A valine exposed on a β-strand marks the binding site on the target, a BrnT family toxin from Actinomycetes. It belongs to a hydrophobic patch that runs across several strands and is bordered by acidic side chains and arginines. Variants of an 86-residue helical minibinder were compared at this site. Nothing was measured experimentally: both the structures and the effects on binding were predicted by computation.

Target sequence: MKERYRFDEASYDAIAGAGLHWTDVQDVLHGKPKVREHIGAVLRIAAQDRRHRWIAVSLIEEDVDNEFLVVSARLLDAAEIAGIERAFREGTKS

Starting binder sequence: HETEEEREAKRAIQAAMEELKKLVKAGAKPKEIRRILAIALFQSKRFKMLKEFYEFVKFLEKVAKDKKAKKLLRKLRKALKKIVEQ

Computed backbone of the complex, before any changes:
């Protein structure tokens, strides 16, 4: 039921390579409101950090149910933000 | 005008596909490929290469040696089919 997010060294490297800090990613993973997309075992979460930047985090389901490995993160561009904010308005009903 | 970011992303997608092909054909298990799959998927979606990635996942599913890796690829293929072919 409750999702768990795991970080490994490659996770931290990918986040740093995108110019972000792992705490920005934690803000997104635990933040509200957020937009979620599942494609098979892949989960994408987009939300704002405490600095109000829209960040997309990509994760993949591990062997244990509801455990997800953080794969990467990046800032969204203006077009992506516009689409996400529209989806967020629809998603706030849930 | 194509940005350096777009060129770099396409090269990274192609490199990930080559690595995935080698690993899957060698019998790699889900743990060994899932991170690379997720990166390639996310990049392909962002840079509008999702149909190409879908065709590649269909190929990977066919050649996968490991039973669990094949199941992972099948789930991904089915999800991608809904997106690409609809």
């Amino acid at each position: 039921m409750k999702e768990r997010y795991r970080f490994d060294e490659a996770s931290y490297d990918a986040i740093a390579g995108a110019g972000l800090h792992w705490t920005d990613v934690q803000d997104v993973l635990h933040g509200k409101p957020k937009v979620r997309e599942h494609i098979g075992a892949v989960l994408r979460i987009a939300a704002q950090d405490r600095r109000h930047r829209w960040i997309a985090v990509s994760l993949i389901e591990e062997d244990v149910d509801n455990e997800f490995l953080v794969v990467s993160a990046r800032l969204l561009d203006a077009a992506e933000i516009a689409g996400i904010e529209r989806a967020f308005r629809e998603g706030t009903k849930s | 005008h194509e940005t350096e970011e777009e060129r770099e992303a396409k090269r990274a997608i192609q490199a990930a596909m080559e690595e995935l092909k080698k690993l899957v054909k060698a019998g790699a298990k889900p743990k060994e490929i899932r991170r690379i799959l997720a990166i390639a998927l996310f990049q392909s979606k962002r840079f509008k290469m999702l149909k190409e990635f879908y065709e590649f996942v269909k190929f990977l599913e066919k050649v996968a040696k490991d039973k669990k890796a094949k199941k992972l690829l099948r789930k991904l293929r089915k999800a991608l089919k809904k997106i690409v072919e609809q």

The binder initially laid its second helix across target I39, V42, I60 and V71, while A79 and I83 of its fourth helix also rested on target I39. Each variant was compared with the parent, meaning the best design available at that point.

The substitution A38K placed a lysine in binder helix 2, where alanine had nestled against target V42, I60 and V71. It was strongly disfavored by the calculation. No reliable binding arrangement emerged, probably because a long, charged side chain could not be accommodated in a tight hydrophobic space.

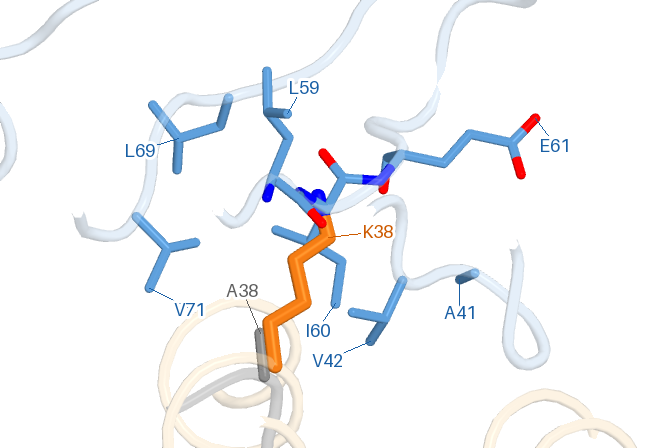
A38K overlaid on the parent's pose, with the old side chain in gray, the new one in orange and target residues, including V42, I60 and V71, in blue. In every panel, a dashed line is a polar contact in that particular model; the text counts only contacts that most of the models share.

Further along helix 2, Q43D replaced a glutamine that had no consistent contact with the target. This was expected to enhance affinity greatly, and the variant became the parent. The aspartate made no consistent contact either. Elsewhere, binder F42 gained packing on target I39 as binder K45 lost it, and binder R34 lost its salt bridge to target D63 and approached target R6. These shifts did not explain the gain, although an added negative charge may have benefited a binder rich in lysine and arginine.

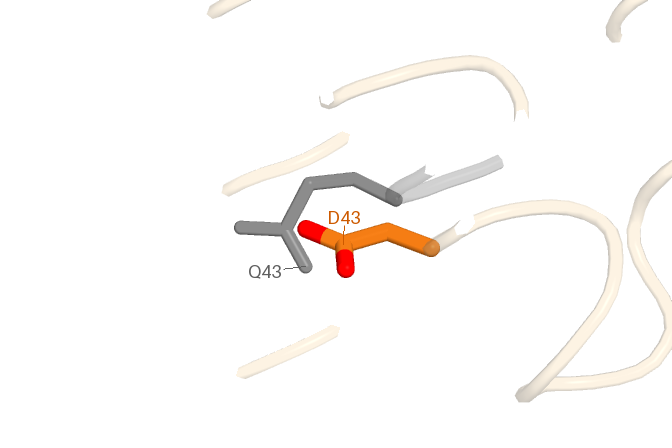
Q43D, with no target residue near enough to be drawn.

Binder R35, also in helix 2, formed a salt bridge with target D8, packed against A10, L69 and V71, and hydrogen-bonded to S11 and the backbone of V70 and V71. The substitution R35V was expected to hurt severely. Valine retained only the packing on target V71, a residue with which binder A38 and I39 both lost contact. The arginine's reach and polar interactions had apparently helped to seat this part of the helix.

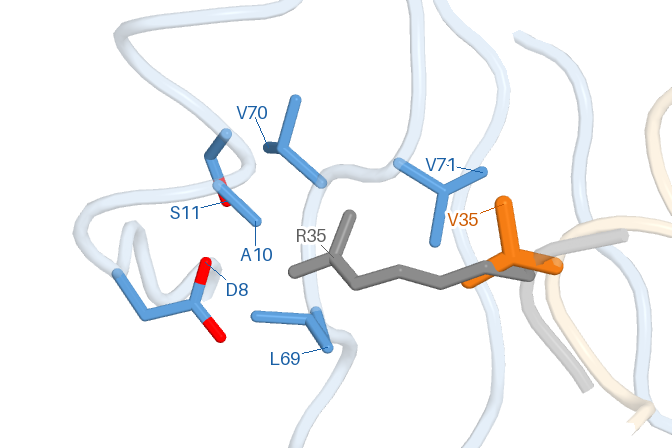
R35V beside target D8, A10, S11, L69, V70 and V71.

R46Q removed the charge from a helix 2 arginine that paired with target D77 while lying against the similarly charged target R74. The calculation weighed heavily against it. The variant had no dependable pose, suggesting that the salt bridge was worth more than any relief from repulsion.

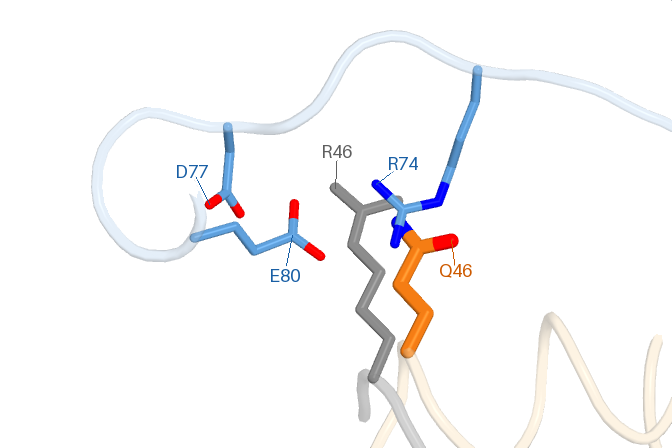
R46Q with target R74, D77 and E80.

In binder helix 3, F56T exchanged a phenylalanine without persistent target contacts for a small polar residue. Affinity was expected to fall. Threonine likewise stayed off the target, while binder R34 paired with target D63, binder F42 reached target E37 and binder L76 reached target I39. The contacts offered no clear cause for the decline.

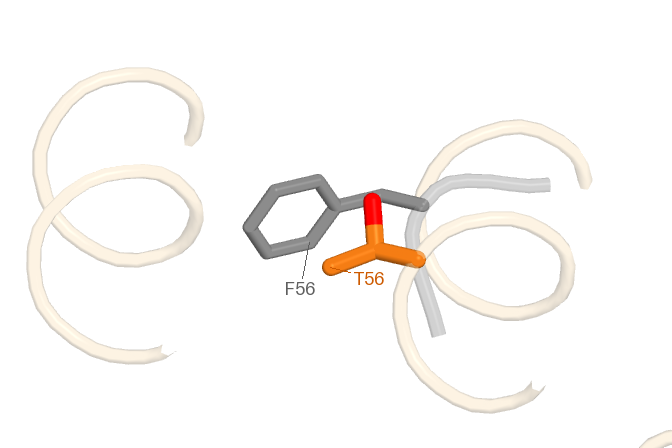
F56T, shown without target residues because none lay close by.

R34Y altered a helix 2 arginine that rested on target I60 and formed a salt bridge with E62, close to the target's positive R6. The variant was disfavored by the calculation. Tyrosine packed on target I60 and L69, and binder L76 met target I39, but the extra nonpolar contact seemingly did not compensate for the lost charge pair.

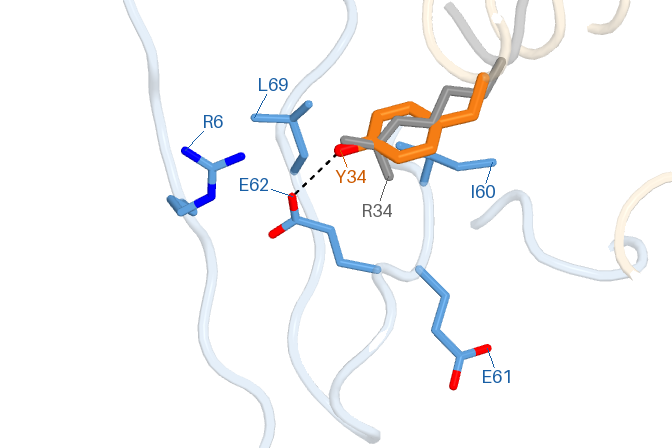
R34Y among target R6, I60, E62 and L69.

R34V put a short, branched side chain in place of the same arginine, next to target I60 and E62. A large reduction in affinity was expected. Valine touched only target I60; despite some new contacts elsewhere, binder A38 and I39 came off target V71, and binder R46 stopped packing on target R74. Losing length as well as charge may have unsettled the whole helix.

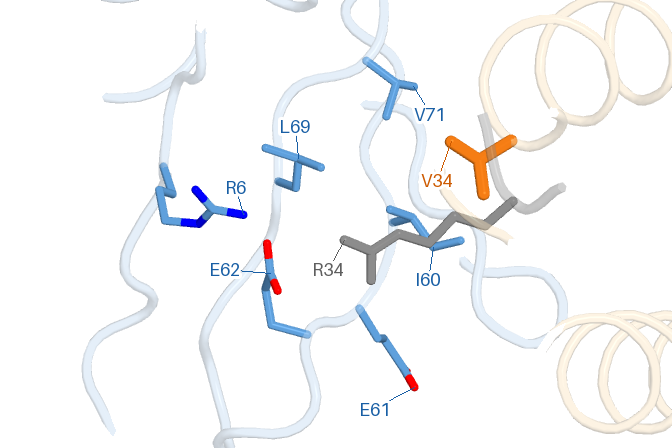
R34V with target R6, I60, E62, L69 and V71.

On binder helix 4, K75Y replaced a lysine that lay against target G40 and paired with E61. Predicted affinity was essentially unchanged, and the parent was retained. Tyrosine covered the target loop at G40 and A41, and binder L76 gained contact with target I39, so added packing may have balanced the missing salt bridge.

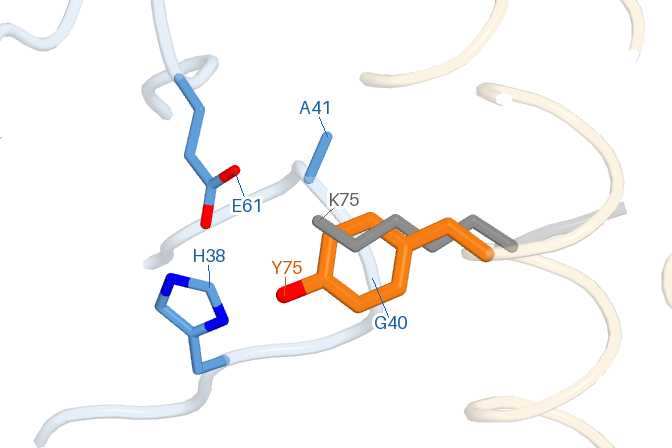
K75Y near target H38, G40, A41 and E61.

R46Y introduced an aromatic ring where the binder's arginine had met target R74 and D77. It was expected to reduce affinity sharply. The binder could not be placed with confidence, which implied that bulk and a hydroxyl group were no substitute for a positive charge.

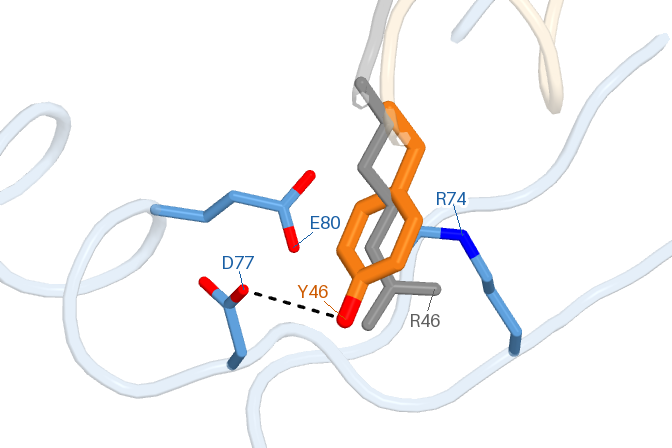
R46Y alongside target R74, D77 and E80.

With R46H, a smaller, polar ring took the arginine's place beside target R74 and D77. This too was strongly disfavored by the calculation, and the bound arrangement was uncertain. Histidine is shorter than arginine and mostly uncharged at neutral pH, so it presumably could not maintain the salt bridge.

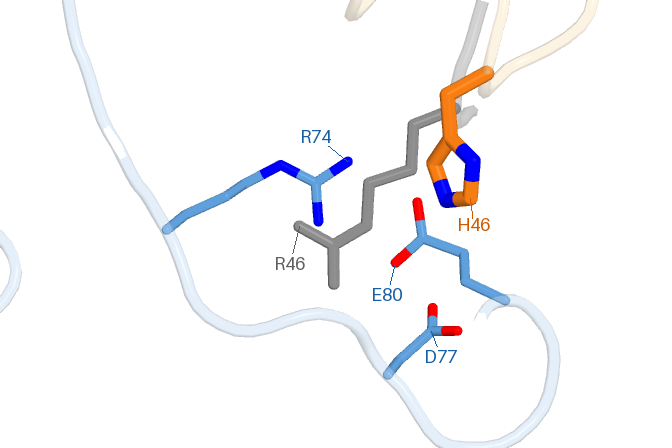
R46H and the neighboring target residues R74, D77 and E80.

R46D reversed the charge at that position, which had both target R74 and D77 as neighbors. The reversal was expected to hurt greatly, and no well-defined complex resulted. Although aspartate might in principle have paired with target R74, it also faced the acidic D77 and E80. Together, the substitutions here pointed to a need for a long, positive side chain.

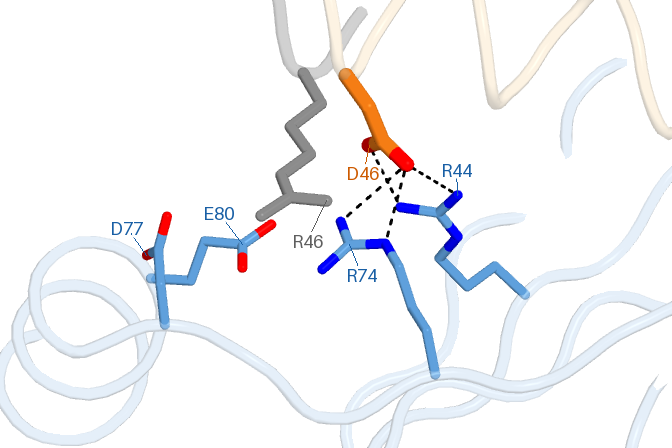
R46D with target R44, R74, D77 and E80.

The binder's own I39, in helix 2, packed on target V71 before the substitution I39D. The calculation favored this variant, which was carried forward as the parent with Q43D retained. Aspartate formed a hydrogen bond to target S72. Binder R34 also left target R6 and E62 to pair with D8 and pack on V71, while binder F42 gained target E37 and binder R35 lost target A10. The benefit plausibly came from a polar contact at the edge of the hydrophobic patch, the accompanying rearrangement, or both.

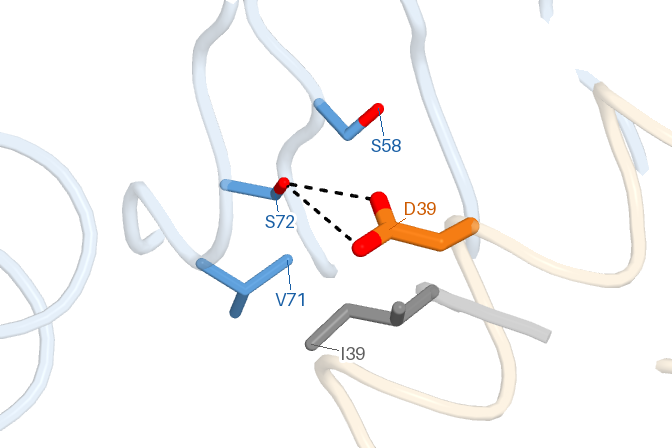
I39D beside target S58, V71 and S72.

In this background, R34Y removed an arginine that now bridged to target D8 and lay across I60, L69 and V71. It was again expected to hurt. Tyrosine contacted target V42 and I60, and binder K31 took over the contacts with target D8 and L69, though close to the positive target R6. Arginine seemed better able to supply charge and packing together.

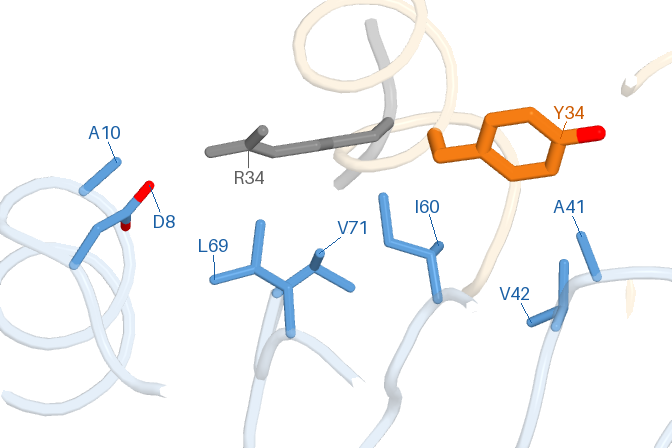
R34Y with target D8, V42, I60, L69 and V71.

R35E reversed the charge of a binder arginine that by now only grazed target A14, V71 and S72. Affinity was expected to drop steeply. Glutamate packed on target S72, and the parent's light contacts hardly accounted for so large an effect. An acid near binder D39 and the target's D8 may have been electrostatically costly, consistent with the earlier penalty for removing this positive charge.

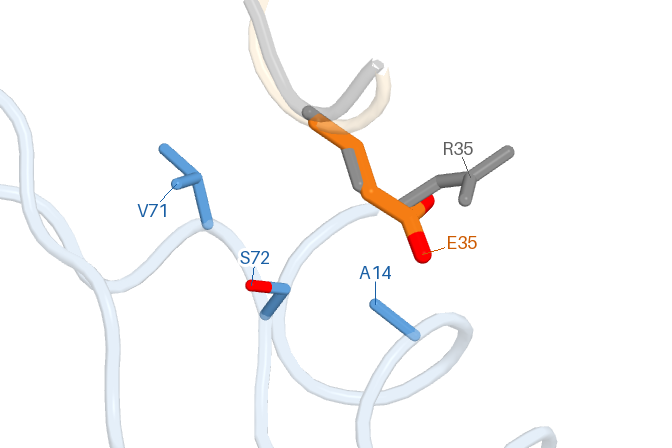
R35E near target A14, V71 and S72.

A38Q enlarged the binder alanine, which in this parent sat in light contact with target V42, S58 and V71. The calculation strongly disfavored the substitution and gave no trustworthy pose. Because neutral glutamine fared as lysine had, size was the likely common problem: a small residue can matter by letting a helix lie close to a sheet.

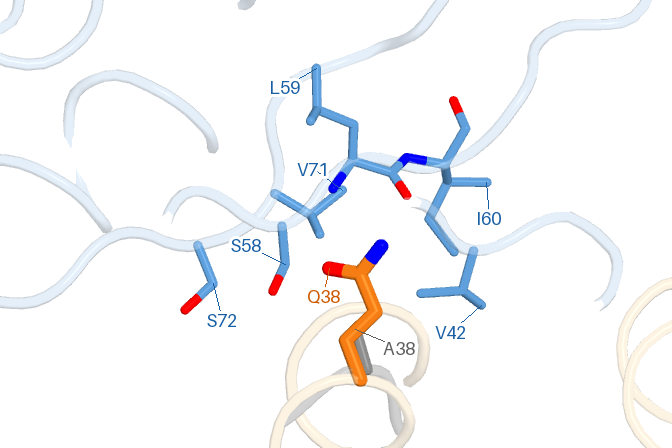
A38Q overlaid on the parent's pose, with target V42, S58, I60, V71 and S72.

F56T was then made in the parent carrying both aspartates, where the helix 3 phenylalanine still had no lasting target contact. This time it was expected to help, and the variant became the parent. Threonine did not engage the target, and no contacts changed elsewhere. An effect on the binder's own helix packing was possible, but the interface did not explain why the outcome differed between parents.

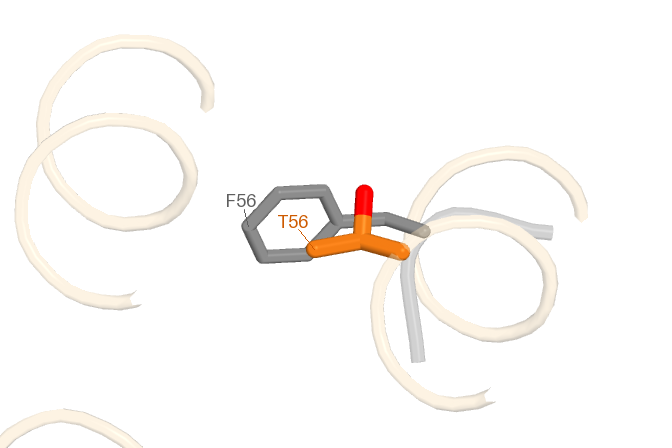
F56T, with no target residue within drawing range.

K75R kept the positive charge of a helix 4 lysine that only brushed target G40 and A41. It was expected neither to help nor to hurt appreciably, so lysine was kept. Arginine packed on target A41 and formed a salt bridge with E61. As with tyrosine, the contacts at this loop appeared to make little net difference.

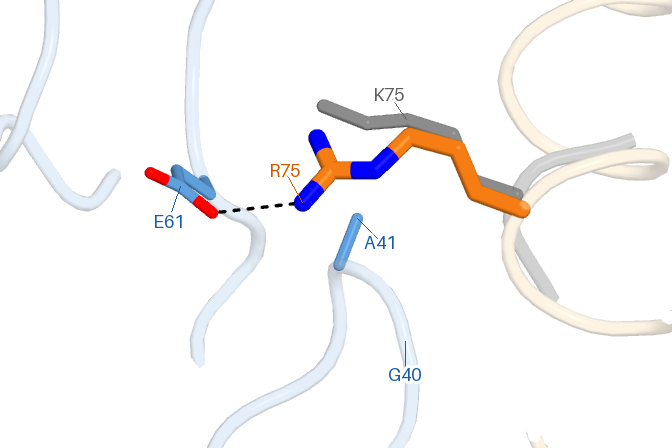
K75R beside target G40, A41 and E61.

The best design overall combined Q43D, I39D and F56T. It was strongly favored over the starting binder by the calculation, and its interface was predicted with confidence.

Final binder sequence: HETEEEREAKRAIQAAMEELKKLVKAGAKPKEIRRILADALFDSKRFKMLKEFYETVKFLEKVAKDKKAKKLLRKLRKALKKIVEQ

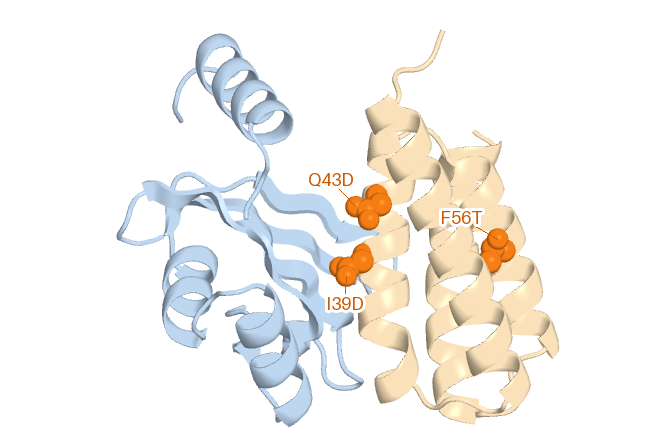
The whole final complex, with the target in pale blue, the binder in pale orange and the side chains introduced by I39D, Q43D and F56T as orange spheres.

For this target, the predictions favored a closely seated helix with a hydrophobic center and charged flanks. In the final model, binder L41 covered target I39 and V42, and binder F42 lay against target E37, V42, L43 and R44. From helix 4, L72 met target I60, and A79 and I83 met target I39. Binder K45 and K71 added salt bridges to target E37 and D63, respectively. None of these binder positions was varied, so their roles rested on modelled contacts alone.

Among the binder positions varied, the predictions favored arginine at 34, reaching over the hydrophobic patch to target D8; arginine at 35, despite its modest final contact with target A14; and arginine at 46, pairing with target D77 and E80. They also favored a small alanine at 38, an aspartate at 39 hydrogen-bonded to target S72, and an aspartate at 43 that had no steady target partner. Threonine at 56 was preferred only once I39D was present, and position 75 tolerated lysine, tyrosine or arginine. The changes to avoid, by these predictions, were enlarging residue 38 and replacing the arginines at 34, 35 or 46, even where their contacts looked slight or a like charge lay nearby.